An arginine on a short helical stretch of the target, met by both acidic and hydrophobic side chains of the binder, was the most distinctive residue of this site. The target was the thioredoxin-like protein Clot from rice (Oryza sativa subsp. japonica), and the binder was an 89-residue helical minibinder. All structures and changes in binding came from a model's prediction and assessment of each variant's interface, and none was measured.

Target sequence: MTVEKVDATVADFDAHFDKLFAAGDDAEGKVKLLLFLADRDASSNQTWCPDCNVAEPVIYDRVEAAAKGKEKDVVLLRAYVGDKPTWRDPAHPWRADPRFRLTGVPTLIRWENGAAAARLGDDEAHLADKVDAVVNAAN

Starting binder: DFFEELVRELEEAVRRSPSLAEDVAVEVYRRIYEKRAAEGKSELDVRREFKRVLNEVARRFEEAGEGERFYRMRLSLTLRVEDEVIYPQ

Backbone model:
Amino acid sequence: MTVEKVDATVADFDAHFDKLFAAGDDAEGKVKLLLFLADRDASSNQTWCPDCNVAEPVIYDRVEAAAKGKEKDVVLLRAYVGDKPTWRDPAHPWRADPRFRLTGVPTLIRWENGAAAARLGDDEAHLADKVDAVVNAAN
Amino acid sequence: DFFEELVRELEEAVRRSPSLAEDVAVEVYRRIYEKRAAEGKSELDVRREFKRVLNEVARRFEEAGEGERFYRMRLSLTLRVEDEVIYPQ
Repeated sequence: MTVEKVDATVADFDAHFDKLFAAGDDAEGKVKLLLFLADRDASSNQTWCPDCNVAEPVIYDRVEAAAKGKEKDVVLLRAYVGDKPTWRDPAHPWRADPRFRLTGVPTLIRWENGAAAARLGDDEAHLADKVDAVVNAAN
Repeated sequence: DFFEELVRELEEAVRRSPSLAEDVAVEVYRRIYEKRAAEGKSELDVRREFKRVLNEVARRFEEAGEGERFYRMRLSLTLRVEDEVIYPQ
């Protein structure tokens, strides 16, 4: 029962994603989560996105609770989209990426069987019940 | 109701033209702001409600098999609202 947190930027995301989210690991009880976030300001340790700042502590609390419950090990890949001008560029690589179809930050995605199995967008990522539903989605 | 009215107005504008859609998106945001500010809601609450309107329009376009069309337009609507209302500097 562990939470493996990995941080990525656009430049190294694919390497981390390919390593951590390899097909075939899903069936053994690992929960694989993608969290897309605005970059942090080093001086304040807050992001430039107010929704991200509100949602992060809720998300981490619910992820830690799920891991502690011994339901599954968790992999949390935190993907930083860049500064505000970078994210607002229509050519941002993750906006064009059909795997994620991002429309905003924060975005939390549960990754299963090579696809987004559940997703929680910037309108609801601050809601603990909704985070639980994504993290604990089991059939 | 108020949410459904906003969704229908934005959906109709998107189907007609991109420039109309951007104007209507700004108007939709302002209507949310005016109503919810009067109720004491925060700016984040207003932004979240606007995003829910966008999400519902997206869902309707997906149902119609036109999801990529709206997905491509959604960023321009978001940026227009951000530039004109949220961060108008």

That arginine, Arg88, belonged to a basic patch of the target with Lys84, Arg95 and Arg101, which lay mostly against the binder's fourth helix. The binder's third helix faced an acidic patch made of target Asp51, Asp122 and Asp123. Each step mutated the best design so far, called the template, and was judged against it.

Step 1 put asparagine in place of binder Arg52 and glutamate in place of Tyr71, and predicted affinity was far lower. Arg52 had hydrogen-bonded to the backbone of target Asp123, while Tyr71 had bonded to the backbone of target Arg95 and Leu102 and rested against Arg101 and Thr103. The variant could not be placed reliably on the target, so its contacts were unknown, and neither mutation could be blamed alone.

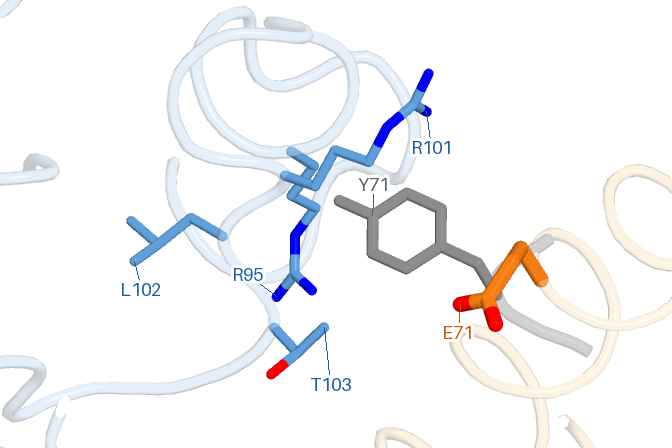
Glutamate (orange) in place of binder Tyr71 (gray), with target Arg95, Arg101, Leu102 and Thr103 in blue. Dashes in these pictures mark polar contacts in a single prediction; the text follows the consensus of the predictions, so the two can differ.

Step 2, glutamine in place of binder Tyr71, was computed to be strongly unfavorable. Glutamine still touched target Thr103 and found the backbone of Arg101, but the tyrosine's hydrogen bonds were gone, as was the salt bridge from binder Glu68 to target Arg101. A flexible amide was probably a poor substitute for a flat ring.

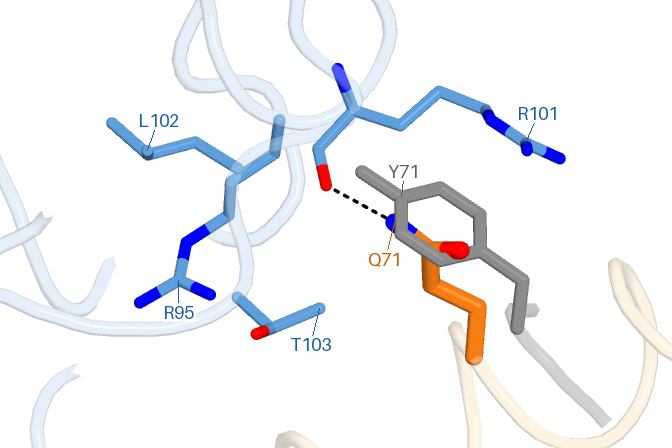
Glutamine in place of binder Tyr71, beside target Arg95, Arg101, Leu102 and Thr103.

With asparagine in place of binder Leu79 in step 3, predicted binding was slightly improved. Leucine had simply leaned on target Arg88; asparagine kept that contact and added a hydrogen bond to its backbone. Binder Glu82 also gained a salt bridge to target Lys84. A small polar side chain seemed to suit this spot, and Asn79 entered the template.

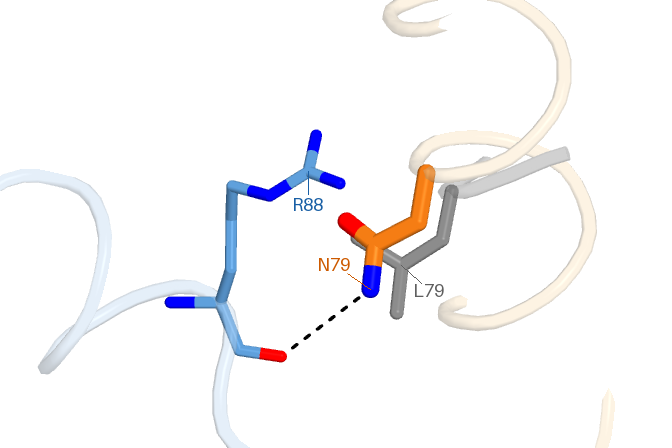
Asparagine in place of binder Leu79, next to target Arg88.

Step 4 combined asparagine in place of binder Asp1 with isoleucine in place of Leu75, and predicted binding was reduced. Position 1 had no lasting contact with the target in either form, and isoleucine met target Pro90 and Arg95 as leucine had. However, binder Lys51 stopped packing against target Asp122, and binder Glu82 lost its bridge to target Lys84. Isoleucine's branch near the backbone may have shifted the helix, though that mutation was not tested alone.

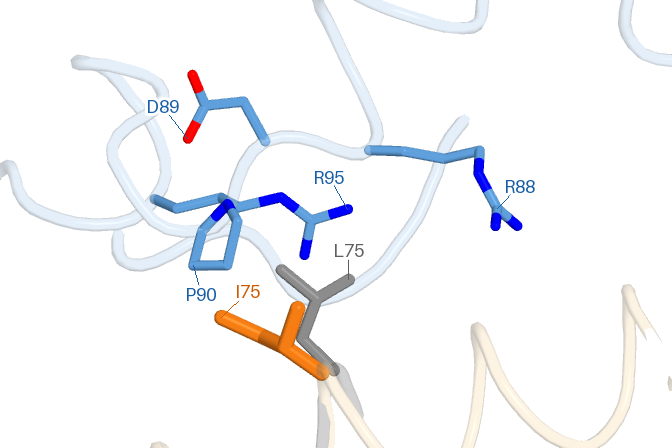
Isoleucine in place of binder Leu75, with target Arg88, Asp89, Pro90 and Arg95.

In step 5, arginine in place of binder Leu20 and threonine in place of Lys51 gave higher predicted affinity. Position 20 made no consistent target contact before or after. Lys51 had formed salt bridges with target Asp51 and Asp122, whereas threonine hydrogen-bonded to Asp122 and fitted against both Asp122 and Asp123. That compact fit was a plausible cause, although the mutations were not separated. Both were carried forward.

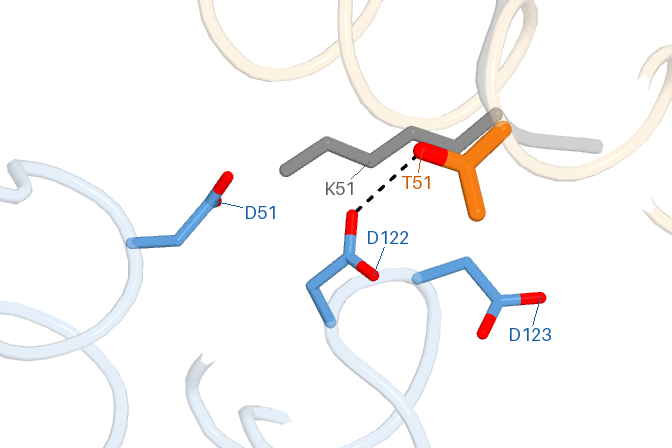
Threonine in place of binder Lys51, among target Asp51, Asp122 and Asp123.

Step 6 tried tyrosine in place of binder Asn79, and predicted affinity was lower. In the template, asparagine now bonded to both the backbone and the side chain of target Arg88. Tyrosine kept the backbone bond and added others to target Trp87 and Arg95, but lost the one to the Arg88 side chain. Binder Leu44 and Thr51 also lost packing against target Pro50 and Asp122, respectively, suggesting that the large ring disturbed the wider fit.

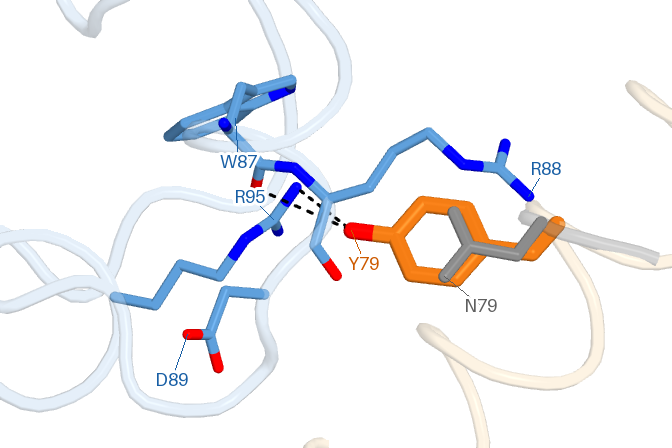
Tyrosine in place of binder Asn79, with target Trp87, Arg88, Asp89 and Arg95.

Phenylalanine in place of binder Arg47 and valine in place of Asn79 made up step 7, which was computed to be unfavorable. Arg47 had formed a salt bridge with target Asp51, which phenylalanine only grazed. Valine stayed against target Arg88 but could not hydrogen-bond to it. Either polar loss could have been responsible.

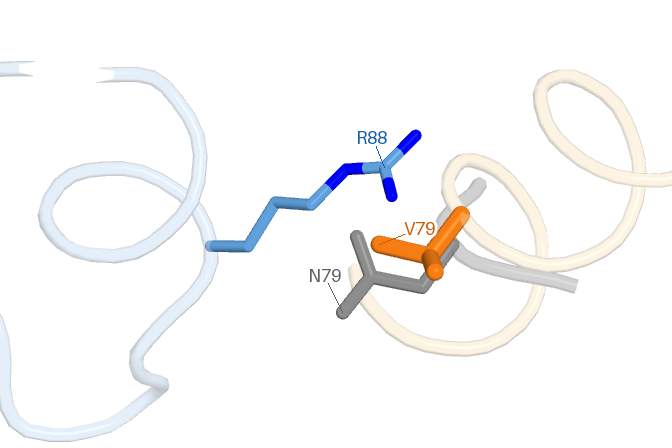
Valine in place of binder Asn79, next to target Arg88.

Step 8 put glutamate in place of binder Tyr71, this time alone, and predicted binding was greatly reduced. The ring's packing and its bonds to the target backbone gave way to a faint contact with target Thr103. Despite the nearby arginines, a negative charge apparently could not make up for the ring.

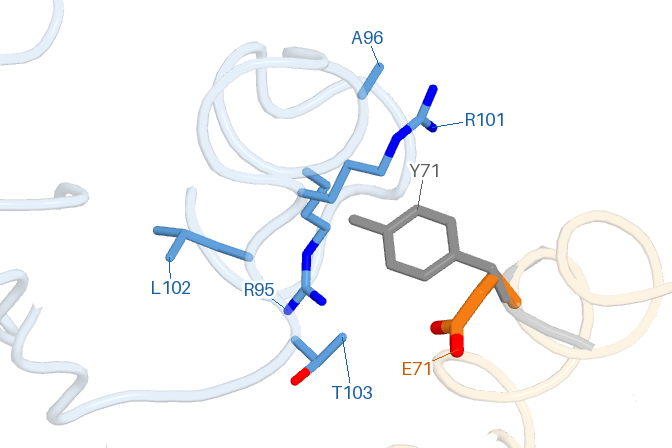
Glutamate in place of binder Tyr71, with target Arg95, Ala96, Arg101, Leu102 and Thr103.

With tyrosine in place of binder Arg52 in step 9, predicted affinity was much lower. Arginine had held target Asp123 through a salt bridge, a backbone hydrogen bond and packing, while tyrosine hardly reached it. A new hydrogen bond from binder Asn55 did not compensate, suggesting that this aspartate needed a positive partner.

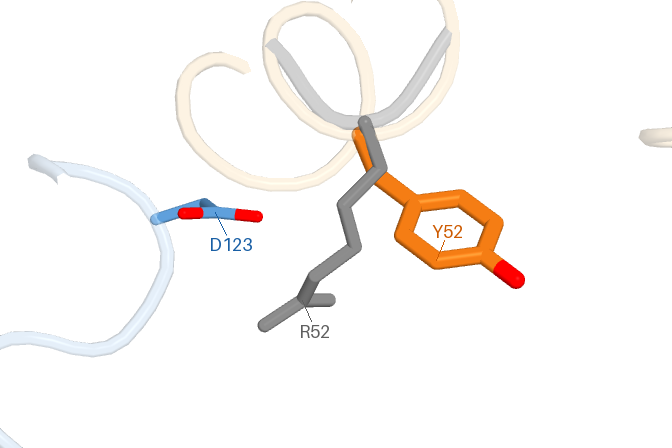
Tyrosine in place of binder Arg52, beside target Asp123.

Step 10, tyrosine in place of binder Arg48, left predicted binding essentially unchanged. The salt bridge to target Asp51 disappeared, but the ring lay against target Asp123 and His126 as arginine had. New contacts, including those of binder Leu44 with target Asp51 and Val54, may have offset the loss. The template kept Arg48.

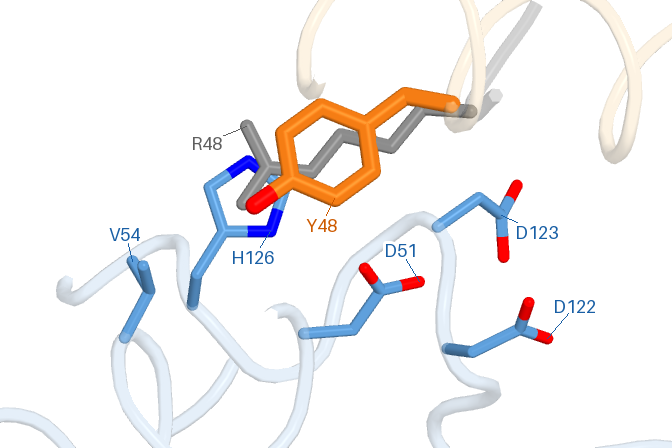
Tyrosine in place of binder Arg48, with target Asp51, Val54, Asp122, Asp123 and His126.

Step 11 paired serine in place of binder Arg74 with leucine in place of Glu82 and was computed to be highly unfavorable. Arg74 had rested on target Thr103, and Glu82 had formed a salt bridge with target Arg88. No trustworthy arrangement of the complex emerged, so the new contacts and each mutation's share of the loss remained unknown.

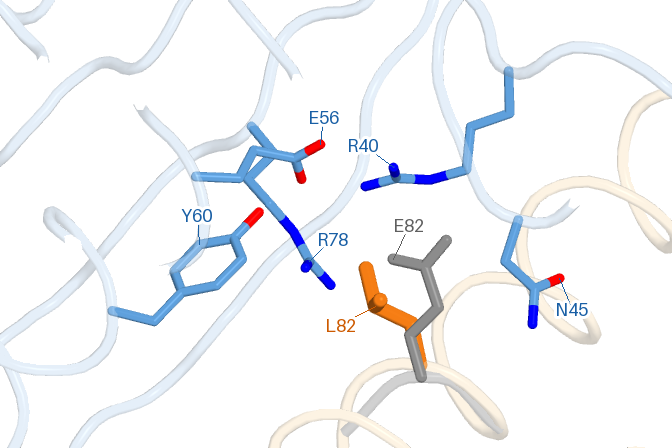
Leucine in place of binder Glu82, with the old binder overlaid on the new pose and target Arg40, Asn45, Glu56, Tyr60 and Arg78 drawn.

Step 12 introduced leucine in place of binder Phe2 and histidine in place of Tyr71, and predicted affinity was slightly higher. Neither residue at position 2 engaged the target steadily. Histidine kept a ring against target Arg101 and the bond to the Arg95 backbone, while giving up Leu102 and Thr103. Binder Glu62 gained a salt bridge to target Arg101, which may have helped, though neither mutation could take sole credit. Both joined the template.

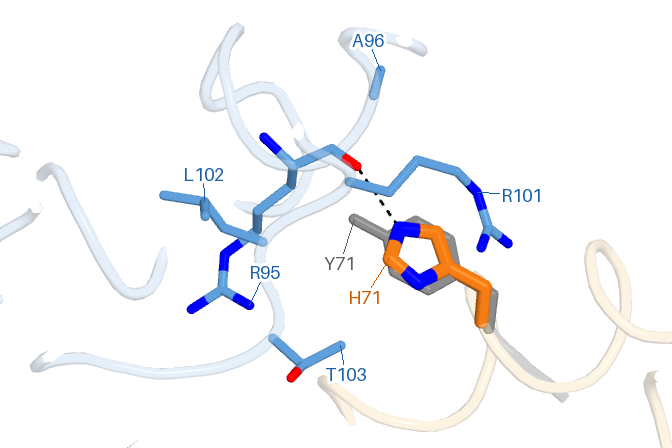
Histidine in place of binder Tyr71, with target Arg95, Ala96, Arg101, Leu102 and Thr103.

In step 13, with histidine in place of binder Arg48 and glutamine in place of Arg74, predicted binding was sharply reduced. Histidine traded the salt bridge to target Asp51 for a hydrogen bond, and bonded to the backbone of target Asp122 instead of to His126. Glutamine still touched target Thr103. These modest changes did not explain so large a drop, though the loss of positive charge may have mattered.

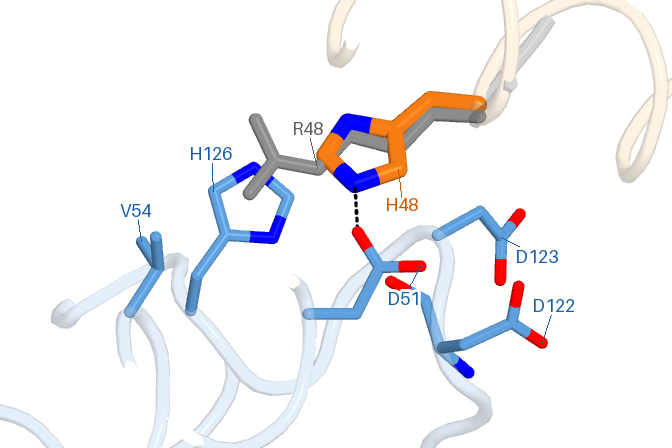
Histidine in place of binder Arg48, with target Asp51, Val54, Asp122, Asp123 and His126.

Step 14 placed asparagine in place of binder Thr51 and histidine in place of Leu75, giving far lower predicted affinity. Histidine retained leucine's contacts and added hydrogen bonds to target Arg88 and Arg95. Asparagine still bonded to target Asp122 but lacked threonine's packing. Meanwhile binder Arg52 lost its salt bridge and hydrogen bond to target Asp123, and binder Asn79 lost its bond to the side chain of target Arg88. The new bonds seemed to come at the expense of more useful ones.

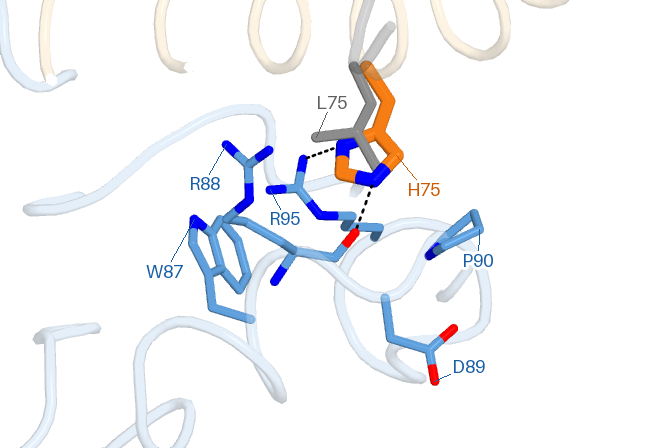
Histidine in place of binder Leu75, with target Trp87, Arg88, Asp89, Pro90 and Arg95.

With lysine in place of binder Asn55 in step 15, predicted affinity was about the same. Asparagine had only brushed target Asp123, whereas lysine formed salt bridges with it and with target Glu124. Binder Arg52 lost its own bonds to Asp123, so one positive partner appeared merely to replace another. The mutation was not kept.

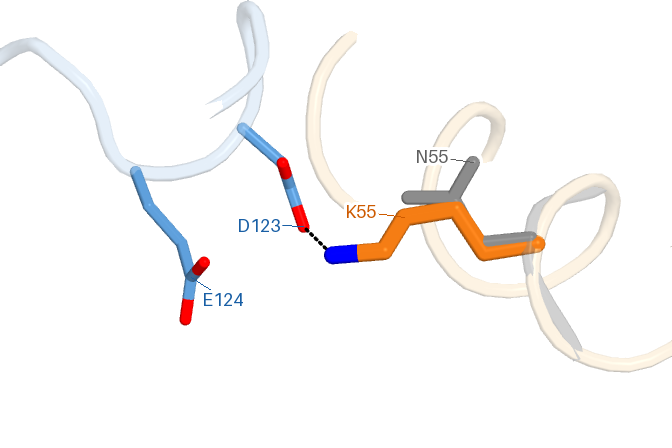
Lysine in place of binder Asn55, beside target Asp123 and Glu124.

Step 16, tyrosine in place of binder Glu62 and tryptophan in place of Asn79, was computed to be very unfavorable. Position 62 lost its salt bridge to target Arg101 and found no stable substitute. Tryptophan lay against target Trp87 and Arg88 and kept the bond to the Arg88 backbone, but not to its side chain. Both the lost charge pair and the added bulk may have contributed.

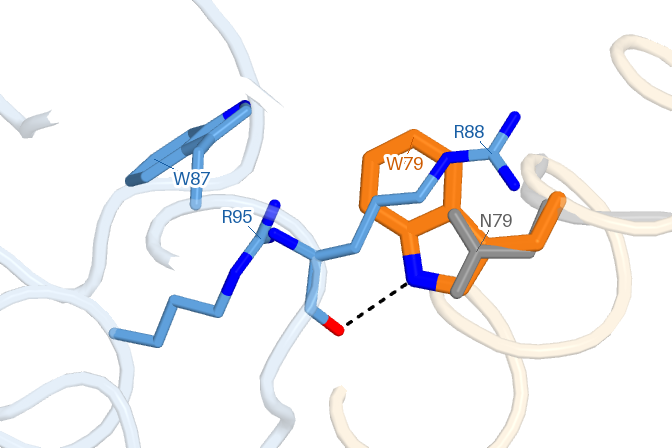
Tryptophan in place of binder Asn79, with target Trp87, Arg88 and Arg95.

Step 17 brought phenylalanine in place of binder His71 and isoleucine in place of Asn79, and predicted binding was roughly unchanged. Both positions lost their hydrogen bonds, and binder Glu62 lost its bridge to target Arg101. Phenylalanine, however, covered target Arg95, Arg101 and Thr103, isoleucine stayed on target Arg88, and binder Pro88 reached target Lys84. Packing may have balanced the polar losses, and the template stayed as it was.

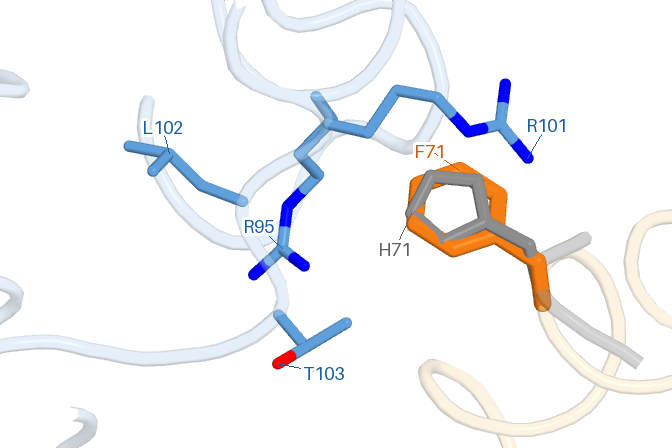
Phenylalanine in place of binder His71, with target Arg95, Arg101, Leu102 and Thr103.

The best design overall was the template from step 12, carrying Leu2, Arg20, Thr51, His71 and Asn79. Its predicted binding was greatly improved over the start, and its interface was modelled with confidence.

Final binder: DLFEELVRELEEAVRRSPSRAEDVAVEVYRRIYEKRAAEGKSELDVRREFTRVLNEVARRFEEAGEGERFHRMRLSLTNRVEDEVIYPQ

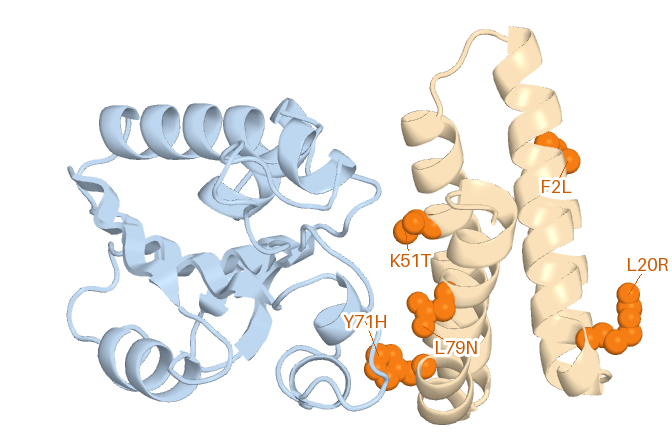
The whole final complex, with the target pale blue, the binder pale orange and the side chains that differ from the start as orange spheres.

At the target's basic patch, the predictions favored a ring at binder position 71, against target Arg95 and Arg101. Tyrosine and histidine served, as did phenylalanine in a paired change, while binder Glu62 and Glu68 supplied salt bridges to Arg101. Target Arg88 was well matched by a compact residue at binder position 79, with asparagine slightly ahead of leucine, and by the acidic binder residues Glu82 and Asp83. The best design also kept Leu75 against target Pro90 and Arg95, and Arg74 against target Thr103.

At the acidic patch, the predictions favored a positive partner for target Asp123, supplied by binder Arg52, and probably a small, close-fitting threonine at position 51 beside target Asp122. Binder position 48 accepted arginine or tyrosine against target Asp123 and His126. The predictions argued against glutamine or glutamate at binder position 71 and tyrosine at 52 or 79. On the weaker evidence of paired mutations, they also discouraged tryptophan or valine at 79 and replacing Arg74, Leu75 or Glu82. Added hydrogen bonds or salt bridges brought no predicted gain when they displaced those of neighboring binder residues.